# Changing a helical minibinder against a TNase-like domain

This site posed the problem of covering a small nonpolar surface hemmed in by charge. Its strands offered isoleucine and leucine side chains, its loops a phenylalanine, and a neighbouring helical stretch a mixture of acids and bases. A binder had to shield the hydrocarbon without burying charges that lacked a partner.

The target was a TNase-like domain-containing protein from Bacteroidota, and the sequence used may represent a single domain of it. The binder was a 74-residue minibinder. All structures and effects on binding described here came from calculation rather than experiment.

Target sequence: MRNFTYIFLFALLSLGWINKENTIQSATIFGKVIGIKDGDTIEILYNGKPLKIRLAHIDCPEIKGSQPFGRAAKEYVSDQCFGHLVNIHHNNEYDRNKRLIGEVINQKGININKALVSVGLAWHYKKYSTDADYAKLEESARMQQIGVWSEPAPVAPWEWRKPVGKKVGESKYEE

Starting binder: SLTRREIFENIKRKVLKYIRNAKAFLAEVIASGDDSEDAKAVKKSLREKIKDNEEDLKAQKEYYLGPNASDDDQ

Computed backbone of the complex, before any changes:
């Protein structure tokens, strides 16, 4: 009885409401973490199948090419979630490498994406994210000079991936 | 400030914890008897992660302790 009423109301309003909400429709999945590739890529077991997760909003230092703090970022993520169930908050977006883009919430309720930025183990990836909370967390880490911000001229991961001689460091205190 | 050995021992402890947990999970999947393509993919993924971390630990030992640090492997 109750469910039929909601179903009919949903159907009548679905085109308008779904269009507005489908722009930013978040969903949640659960899975046990079975692998840590680096600070911004993990693998979970979802429906009996490996699913790669790209941590949304952030970019961690590169392990390939030995970028400073790349290993520290991977170790932080591993300590927070490897072998445990996590919640993935996502907007059903995949990158070209078939990784689900999402925020990873561990059993303690810690948003690992935000925690990485807070401790200076990841950048807020402004090319792909305008989230104000991540911007504030990065600014705070820069001002405290922690993690990557303890380096005199930190090089962002998207700069680090450029060919040798093209990498550009940045100020600890960006606008 | 930490010595080179202290830094390596911290890495070793964390990497061995990861390897132990991954090996335990791999053993669970094997014992389940699940021969599906999904189970094969999970086993492959776990074996790759274990191998990568074992190789990494060897590299970190050499970097921090040098190539002749056999006693420190104990």

In the starting model, the binder's first helix laid Tyr18, Asn21 and Phe25 across target Ile36, Phe82 and Ile34. Its second helix ran along target Pro50, Leu45, Ile34 and Glu43, and both helices reached target Arg71. Each design made one change to the current lead, the best design up to that point, and was judged against it. The starting binder was the first lead.

## N53A

The predicted effect of N53A was strongly negative. Asn53, on the binder's second helix, had only grazed target Lys74, yet with alanine there the binder could not be placed reliably. So faint a contact did not explain the loss, and the change was dropped.

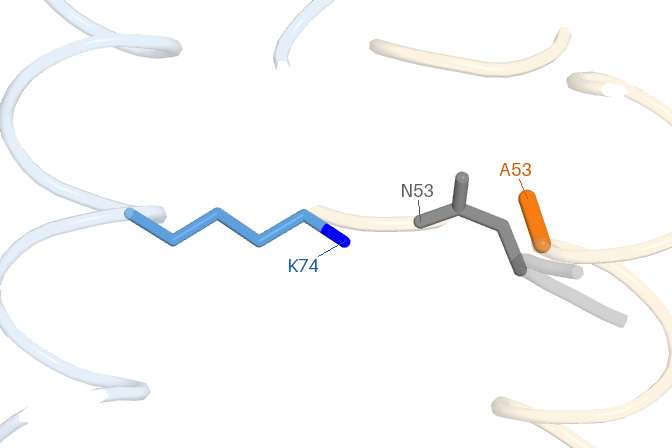
N53A beside target Lys74, with the old side chain in gray, the new one in orange and target residues in blue. Only one of the repeated predictions is pictured each time, with dashes for its possible hydrogen bonds; the text goes by what most predictions agree on, which may be fewer bonds.

## A41W

A41W had a large negative predicted effect. Binder Ala41, also on the second helix, had rested against target Pro50, and the tryptophan design had no dependable binding arrangement. A gap that suited a methyl group may have been too tight for a double ring. Alanine stayed.

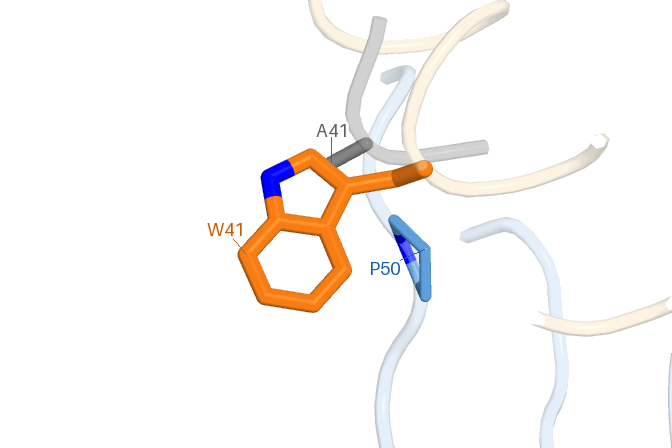
A41W near target Pro50.

## Y18R

For Y18R, the predicted effect was negative. Tyr18, on the binder's first helix, had hydrogen-bonded to the backbone of target Ile36 while lying against that residue and Phe82. Arginine left the binder's placement uncertain, perhaps because a flexible, charged chain was a poor replacement for a ring on this nonpolar surface. It was not kept.

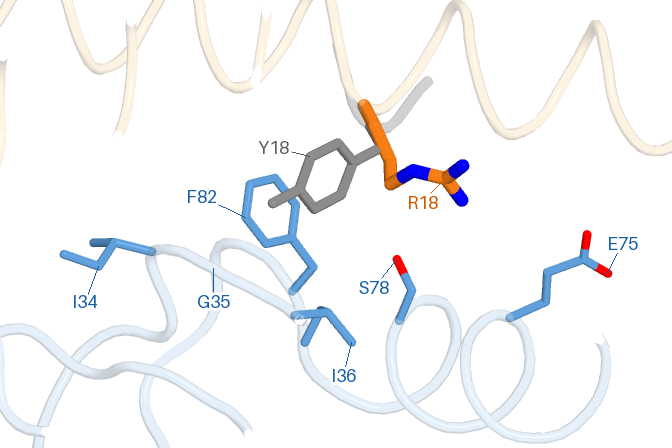
Y18R overlaid on the earlier design's pose, with target Ile34, Gly35, Ile36, Glu75, Ser78 and Phe82.

## Y18W

Y18W gave a strongly negative predicted effect. Again no trustworthy arrangement replaced the binder tyrosine's contacts with target Ile36 and Phe82. Aromatic character alone was evidently insufficient: tryptophan is wider and cannot put a hydrogen-bond donor where tyrosine holds its hydroxyl. The starting binder remained the current lead.

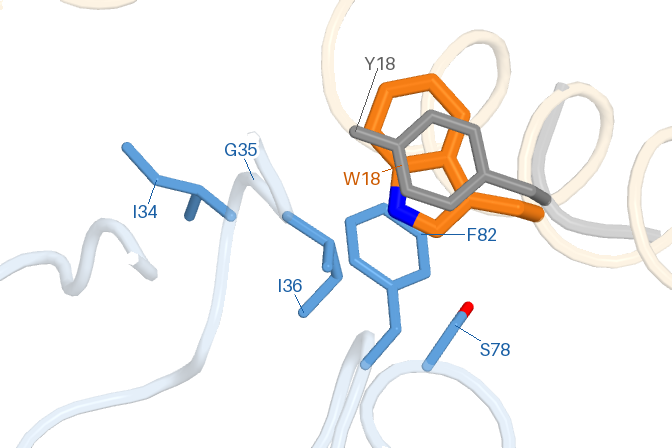
Y18W overlaid on the earlier design's pose, with target Ile34, Gly35, Ile36, Ser78 and Phe82.

## A22M

With A22M, the predicted effect was negative. Ala22, on the binder's first helix, had sat just within reach of target Phe82. Methionine can pair well with an aromatic ring, but this design yielded no reliable complex from which to read a cause, and it was set aside.

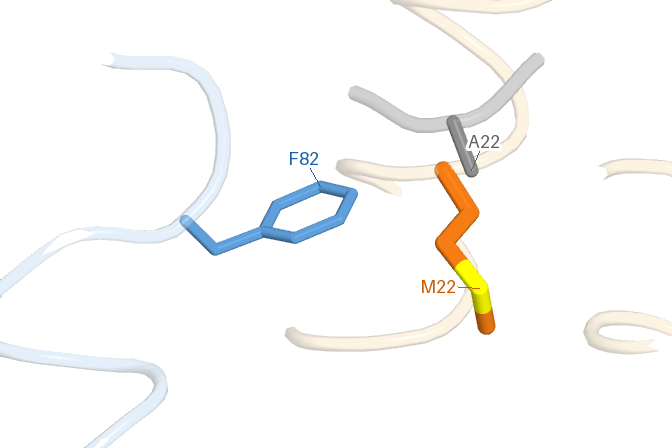
A22M next to target Phe82.

## S45T

The predicted effect of S45T was strongly positive. On the binder's second helix, Ser45 had hydrogen-bonded to target Glu43, whereas threonine leaned against target Ile34. Its extra methyl group probably improved the fit to that nonpolar strand residue.

Elsewhere, binder Lys14 gained contact with target Arg71 and Ala72, and binder Lys17 with target Glu75. Binder Asp38 came away from target Lys49, and binder Ala41 and Val42 from target Pro50, so the benefit may not have been purely local. This design became the current lead.

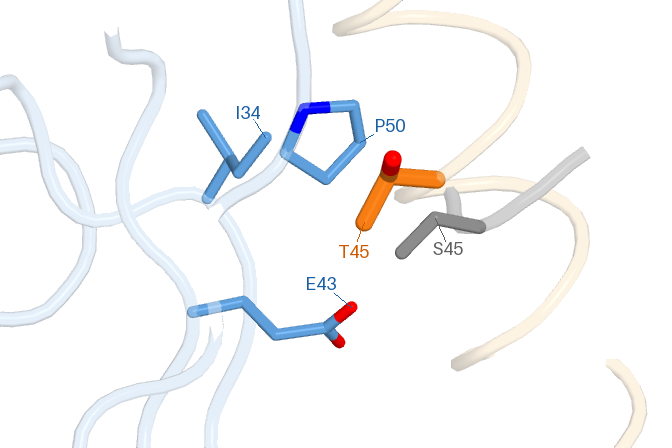
S45T among target Ile34, Glu43 and Pro50.

## F25M

F25M was negative in its predicted effect. At this position on the binder's first helix, methionine reached the same target residues as phenylalanine: Lys32, Ile34, Phe82 and Gly83. However, the gains and losses just described for other binder residues were reversed. The rigid ring may have held the helices in place better than a flexible chain, and Phe25 was retained.

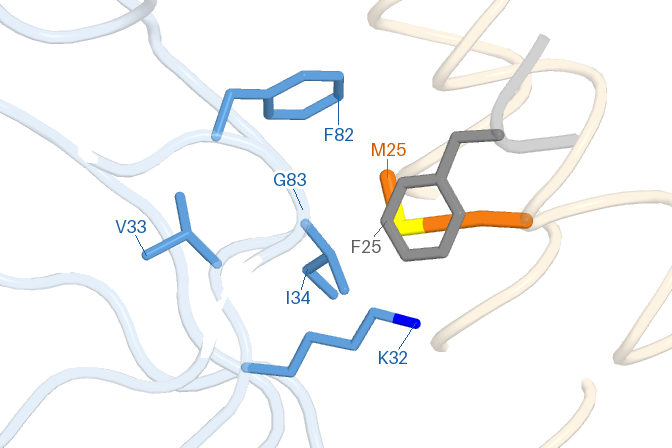
F25M with target Lys32, Val33, Ile34, Phe82 and Gly83.

## K49Y

K49Y had a positive predicted effect. The binder's Lys49, on the second helix, had lain over target Gly35 and formed a salt bridge with Glu43. Tyrosine gave up that bridge, covered target Gly35, Ile36 and Phe82, and hydrogen-bonded to Ser78. Glycine leaves room for a ring to approach a strand closely, which plausibly suited tyrosine.

The binder also shifted. Its Tyr18 now lay against target Glu75 and hydrogen-bonded to that residue's backbone, while its Lys14 left target Arg71 and Ala72 and paired with Asp79. Binder Lys17 lost touch with target Glu75. The current lead now carried S45T+K49Y.

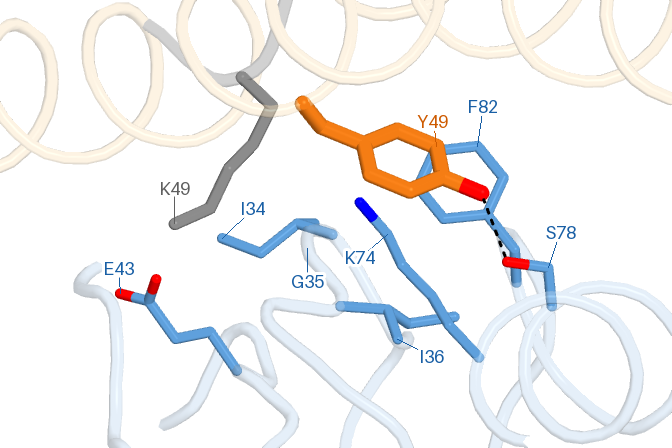
K49Y with target Ile34, Gly35, Ile36, Glu43, Lys74, Ser78 and Phe82.

## Y18F

The predicted effect of Y18F was neutral. In the current lead, binder Tyr18 lay along target Glu75, Ser78 and Asp79, with hydrogen bonds to the Glu75 backbone and to Asp79. Phenylalanine kept the surface contact without those bonds, suggesting that the hydroxyl was dispensable. Other exchanges may have compensated: binder Lys14 lost its salt bridge to target Glu75, but binder Asp56 gained one to target Lys74. Tyrosine stayed.

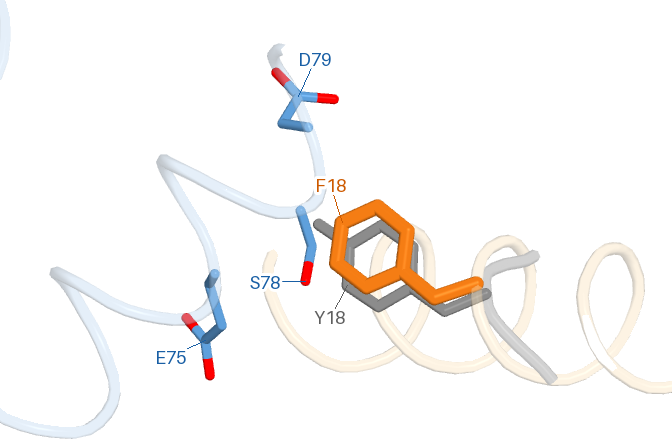
Y18F against target Glu75, Ser78 and Asp79.

## D38V

For D38V, the predicted effect was large and negative. Asp38, early in the binder's second helix, had touched target Lys49; valine met Gly48 instead. Binder Val42 traded target Pro50 for Leu45, and the bridge from binder Lys14 to target Asp79 disappeared. An acid may have suited the nearby lysine, or helped stabilize the start of its own helix. The change was discarded.

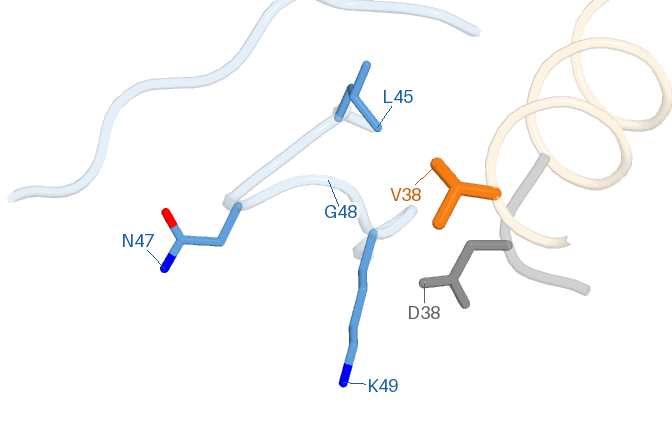
D38V near target Leu45, Asn47, Gly48 and Lys49.

## T45V

T45V was neutral in its predicted effect. In the current lead, binder Thr45 touched target Ile34 and Glu43 and hydrogen-bonded to the latter. Valine, similar in shape but lacking a hydroxyl, kept both surface contacts and added target Pro50. Together with the serine result, this suggested that a small branched shape mattered more than the hydrogen bond. Threonine was kept.

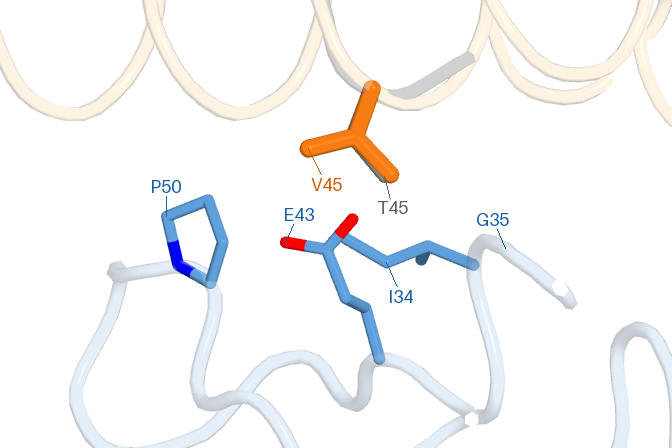
T45V with target Ile34, Gly35, Glu43 and Pro50.

## Y18H

With Y18H, the predicted effect was essentially neutral. Like the binder's tyrosine, histidine lay against target Ser78 and Asp79 and hydrogen-bonded to Glu75 and Asp79, although binder Lys14 lost its bridge to Glu75. A compact polar ring appeared to be an adequate substitute, and the current lead was unchanged.

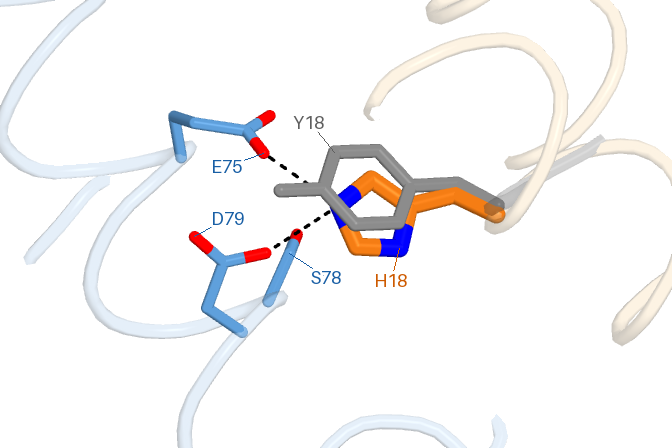
Y18H beside target Glu75, Ser78 and Asp79.

## Y18K

Y18K produced a negative predicted effect. The new binder lysine formed salt bridges with target Glu75 and Asp79, but the ring's surface contacts vanished. Binder Lys14 lost its hold on Glu75, and binder Ile11 left target Arg71. Even with a new bridge from binder Asp52 to target Lys74, charge pairing apparently could not replace the ring. The change was not adopted.

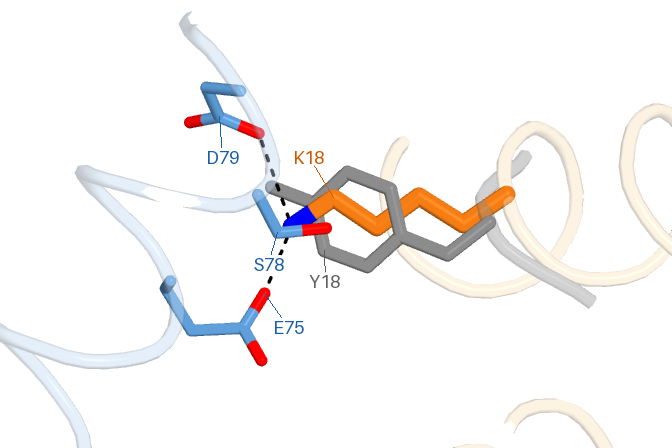
Y18K with target Glu75, Ser78 and Asp79.

## Y49A

The predicted effect of Y49A was strongly negative. Binder Tyr49 had spanned target Gly35, Ile36, Phe82 and Ser78, while alanine made no lasting contact. Binder Tyr18 left target Glu75 and Asp79 and returned to Ile36 and Phe82. This suggested that Tyr49 both filled that patch and kept the other tyrosine on the target's helix, and it remained in the current lead.

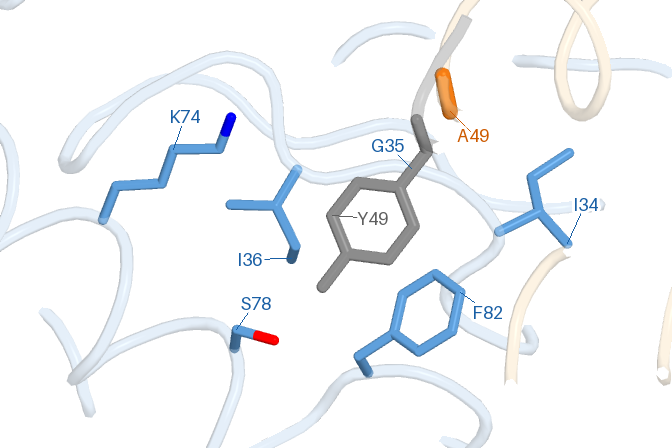
Y49A with target Ile34, Gly35, Ile36, Lys74, Ser78 and Phe82.

## V42E

V42E had a large negative predicted effect. Val42, on the binder's second helix, had nestled among target Ile34, Lys49 and Pro50. Glutamate exchanged those contacts for a salt bridge to target Lys32. Binder Phe25 lost contact with that lysine, and binder Thr45 lost its hydrogen bond to target Glu43. The bridge was probably poor payment for uncovering a nonpolar spot, and valine stayed.

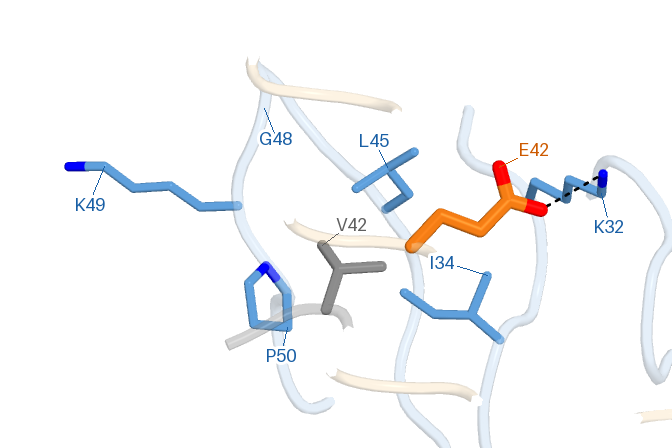
V42E among target Lys32, Ile34, Leu45, Gly48, Lys49 and Pro50.

## Y18Q

For Y18Q, the predicted effect was negative. Glutamine touched target Ser78 and Phe82 but kept none of the binder tyrosine's interactions with Glu75 and Asp79. Since phenylalanine had managed without hydrogen bonds, the missing ring was the likelier cause. The change was dropped.

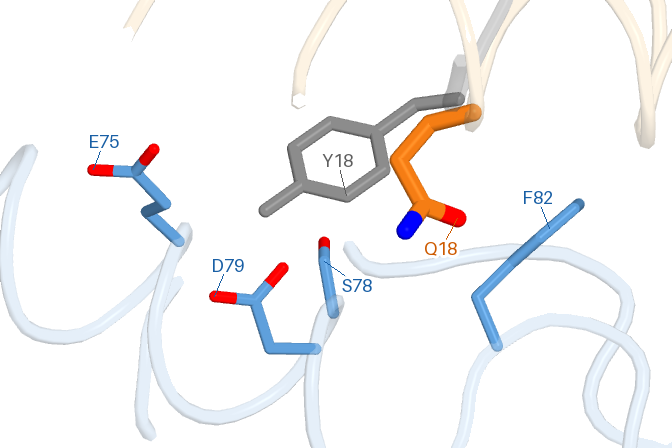
Y18Q near target Glu75, Ser78, Asp79 and Phe82.

## A22Y

A22Y came out neutral in predicted effect. Binder Ala22 had touched target Phe82; tyrosine also reached Gly35 and hydrogen-bonded to the Ile36 backbone. Meanwhile, binder Tyr18 moved from target Glu75 toward Lys74, and binder Lys14 lost its bridge to target Asp79, so gains and losses may have cancelled. The position could evidently hold a large residue in this design, unlike methionine in the starting binder, but alanine was retained.

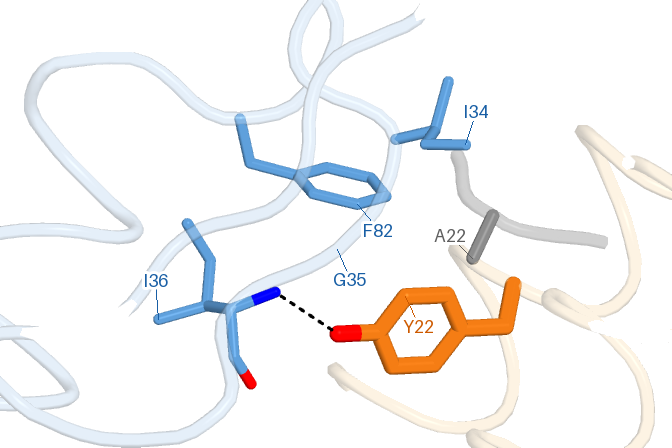
A22Y with target Ile34, Gly35, Ile36 and Phe82.

## Y49L

The predicted effect of Y49L was strongly negative. Leucine kept contact with target Gly35 but lost the binder tyrosine's reach to Ile36, Phe82 and Ser78. As with alanine, binder Tyr18 came away from target Glu75 and Asp79. Nonpolar bulk alone seemed inadequate, although the roles of the ring and its hydroxyl were never separated. The current lead stood.

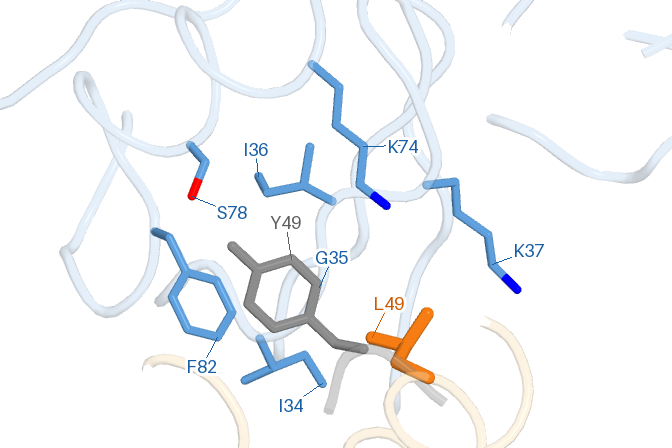
Y49L with target Ile34, Gly35, Ile36, Lys37, Lys74, Ser78 and Phe82.

## S45T+K49Y

The best design overall carried S45T+K49Y. Its predicted effect relative to the starting binder was strongly positive, and its interface was modelled with confidence.

Final binder: SLTRREIFENIKRKVLKYIRNAKAFLAEVIASGDDSEDAKAVKKTLREYIKDNEEDLKAQKEYYLGPNASDDDQ

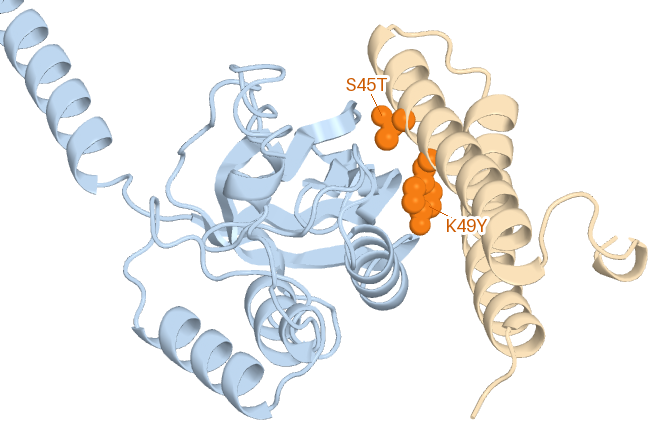
The final complex, with the target in pale blue, the binder in pale orange and the side chains that differ from the start as orange spheres.

## What this target wants from a binder

The predictions favored close coverage of the target's strands and Phe82. At binder position 49 they preferred tyrosine, spanning target Gly35, Ile36 and Phe82 and hydrogen-bonding to Ser78, over lysine, leucine or alanine. Around target Ile34 they favored small branched side chains, threonine or valine at binder position 45 and valine at 42, together with the ring of binder Phe25.

Against target Glu75, Ser78 and Asp79, binder position 18 did best with a single flat ring: tyrosine, phenylalanine or histidine. Lysine and glutamine were disfavored there, as were arginine and tryptophan in the starting binder.

Salt bridges bordered the modelled interface, joining binder Lys14 to target Glu75 and Asp79, binder Asp52 to target Lys37, and binder Asp56 to target Arg71. These binder positions were never changed, so their value remained unknown, as did the cost of binder Glu48 lying near the like-charged target Glu43.

The predictions argued against trading nonpolar contact for a salt bridge at binder positions 18 and 42, and against tryptophan opposite target Pro50. They also favored keeping binder Asp38 and Asn53, whose replacement was costly despite their modest contacts.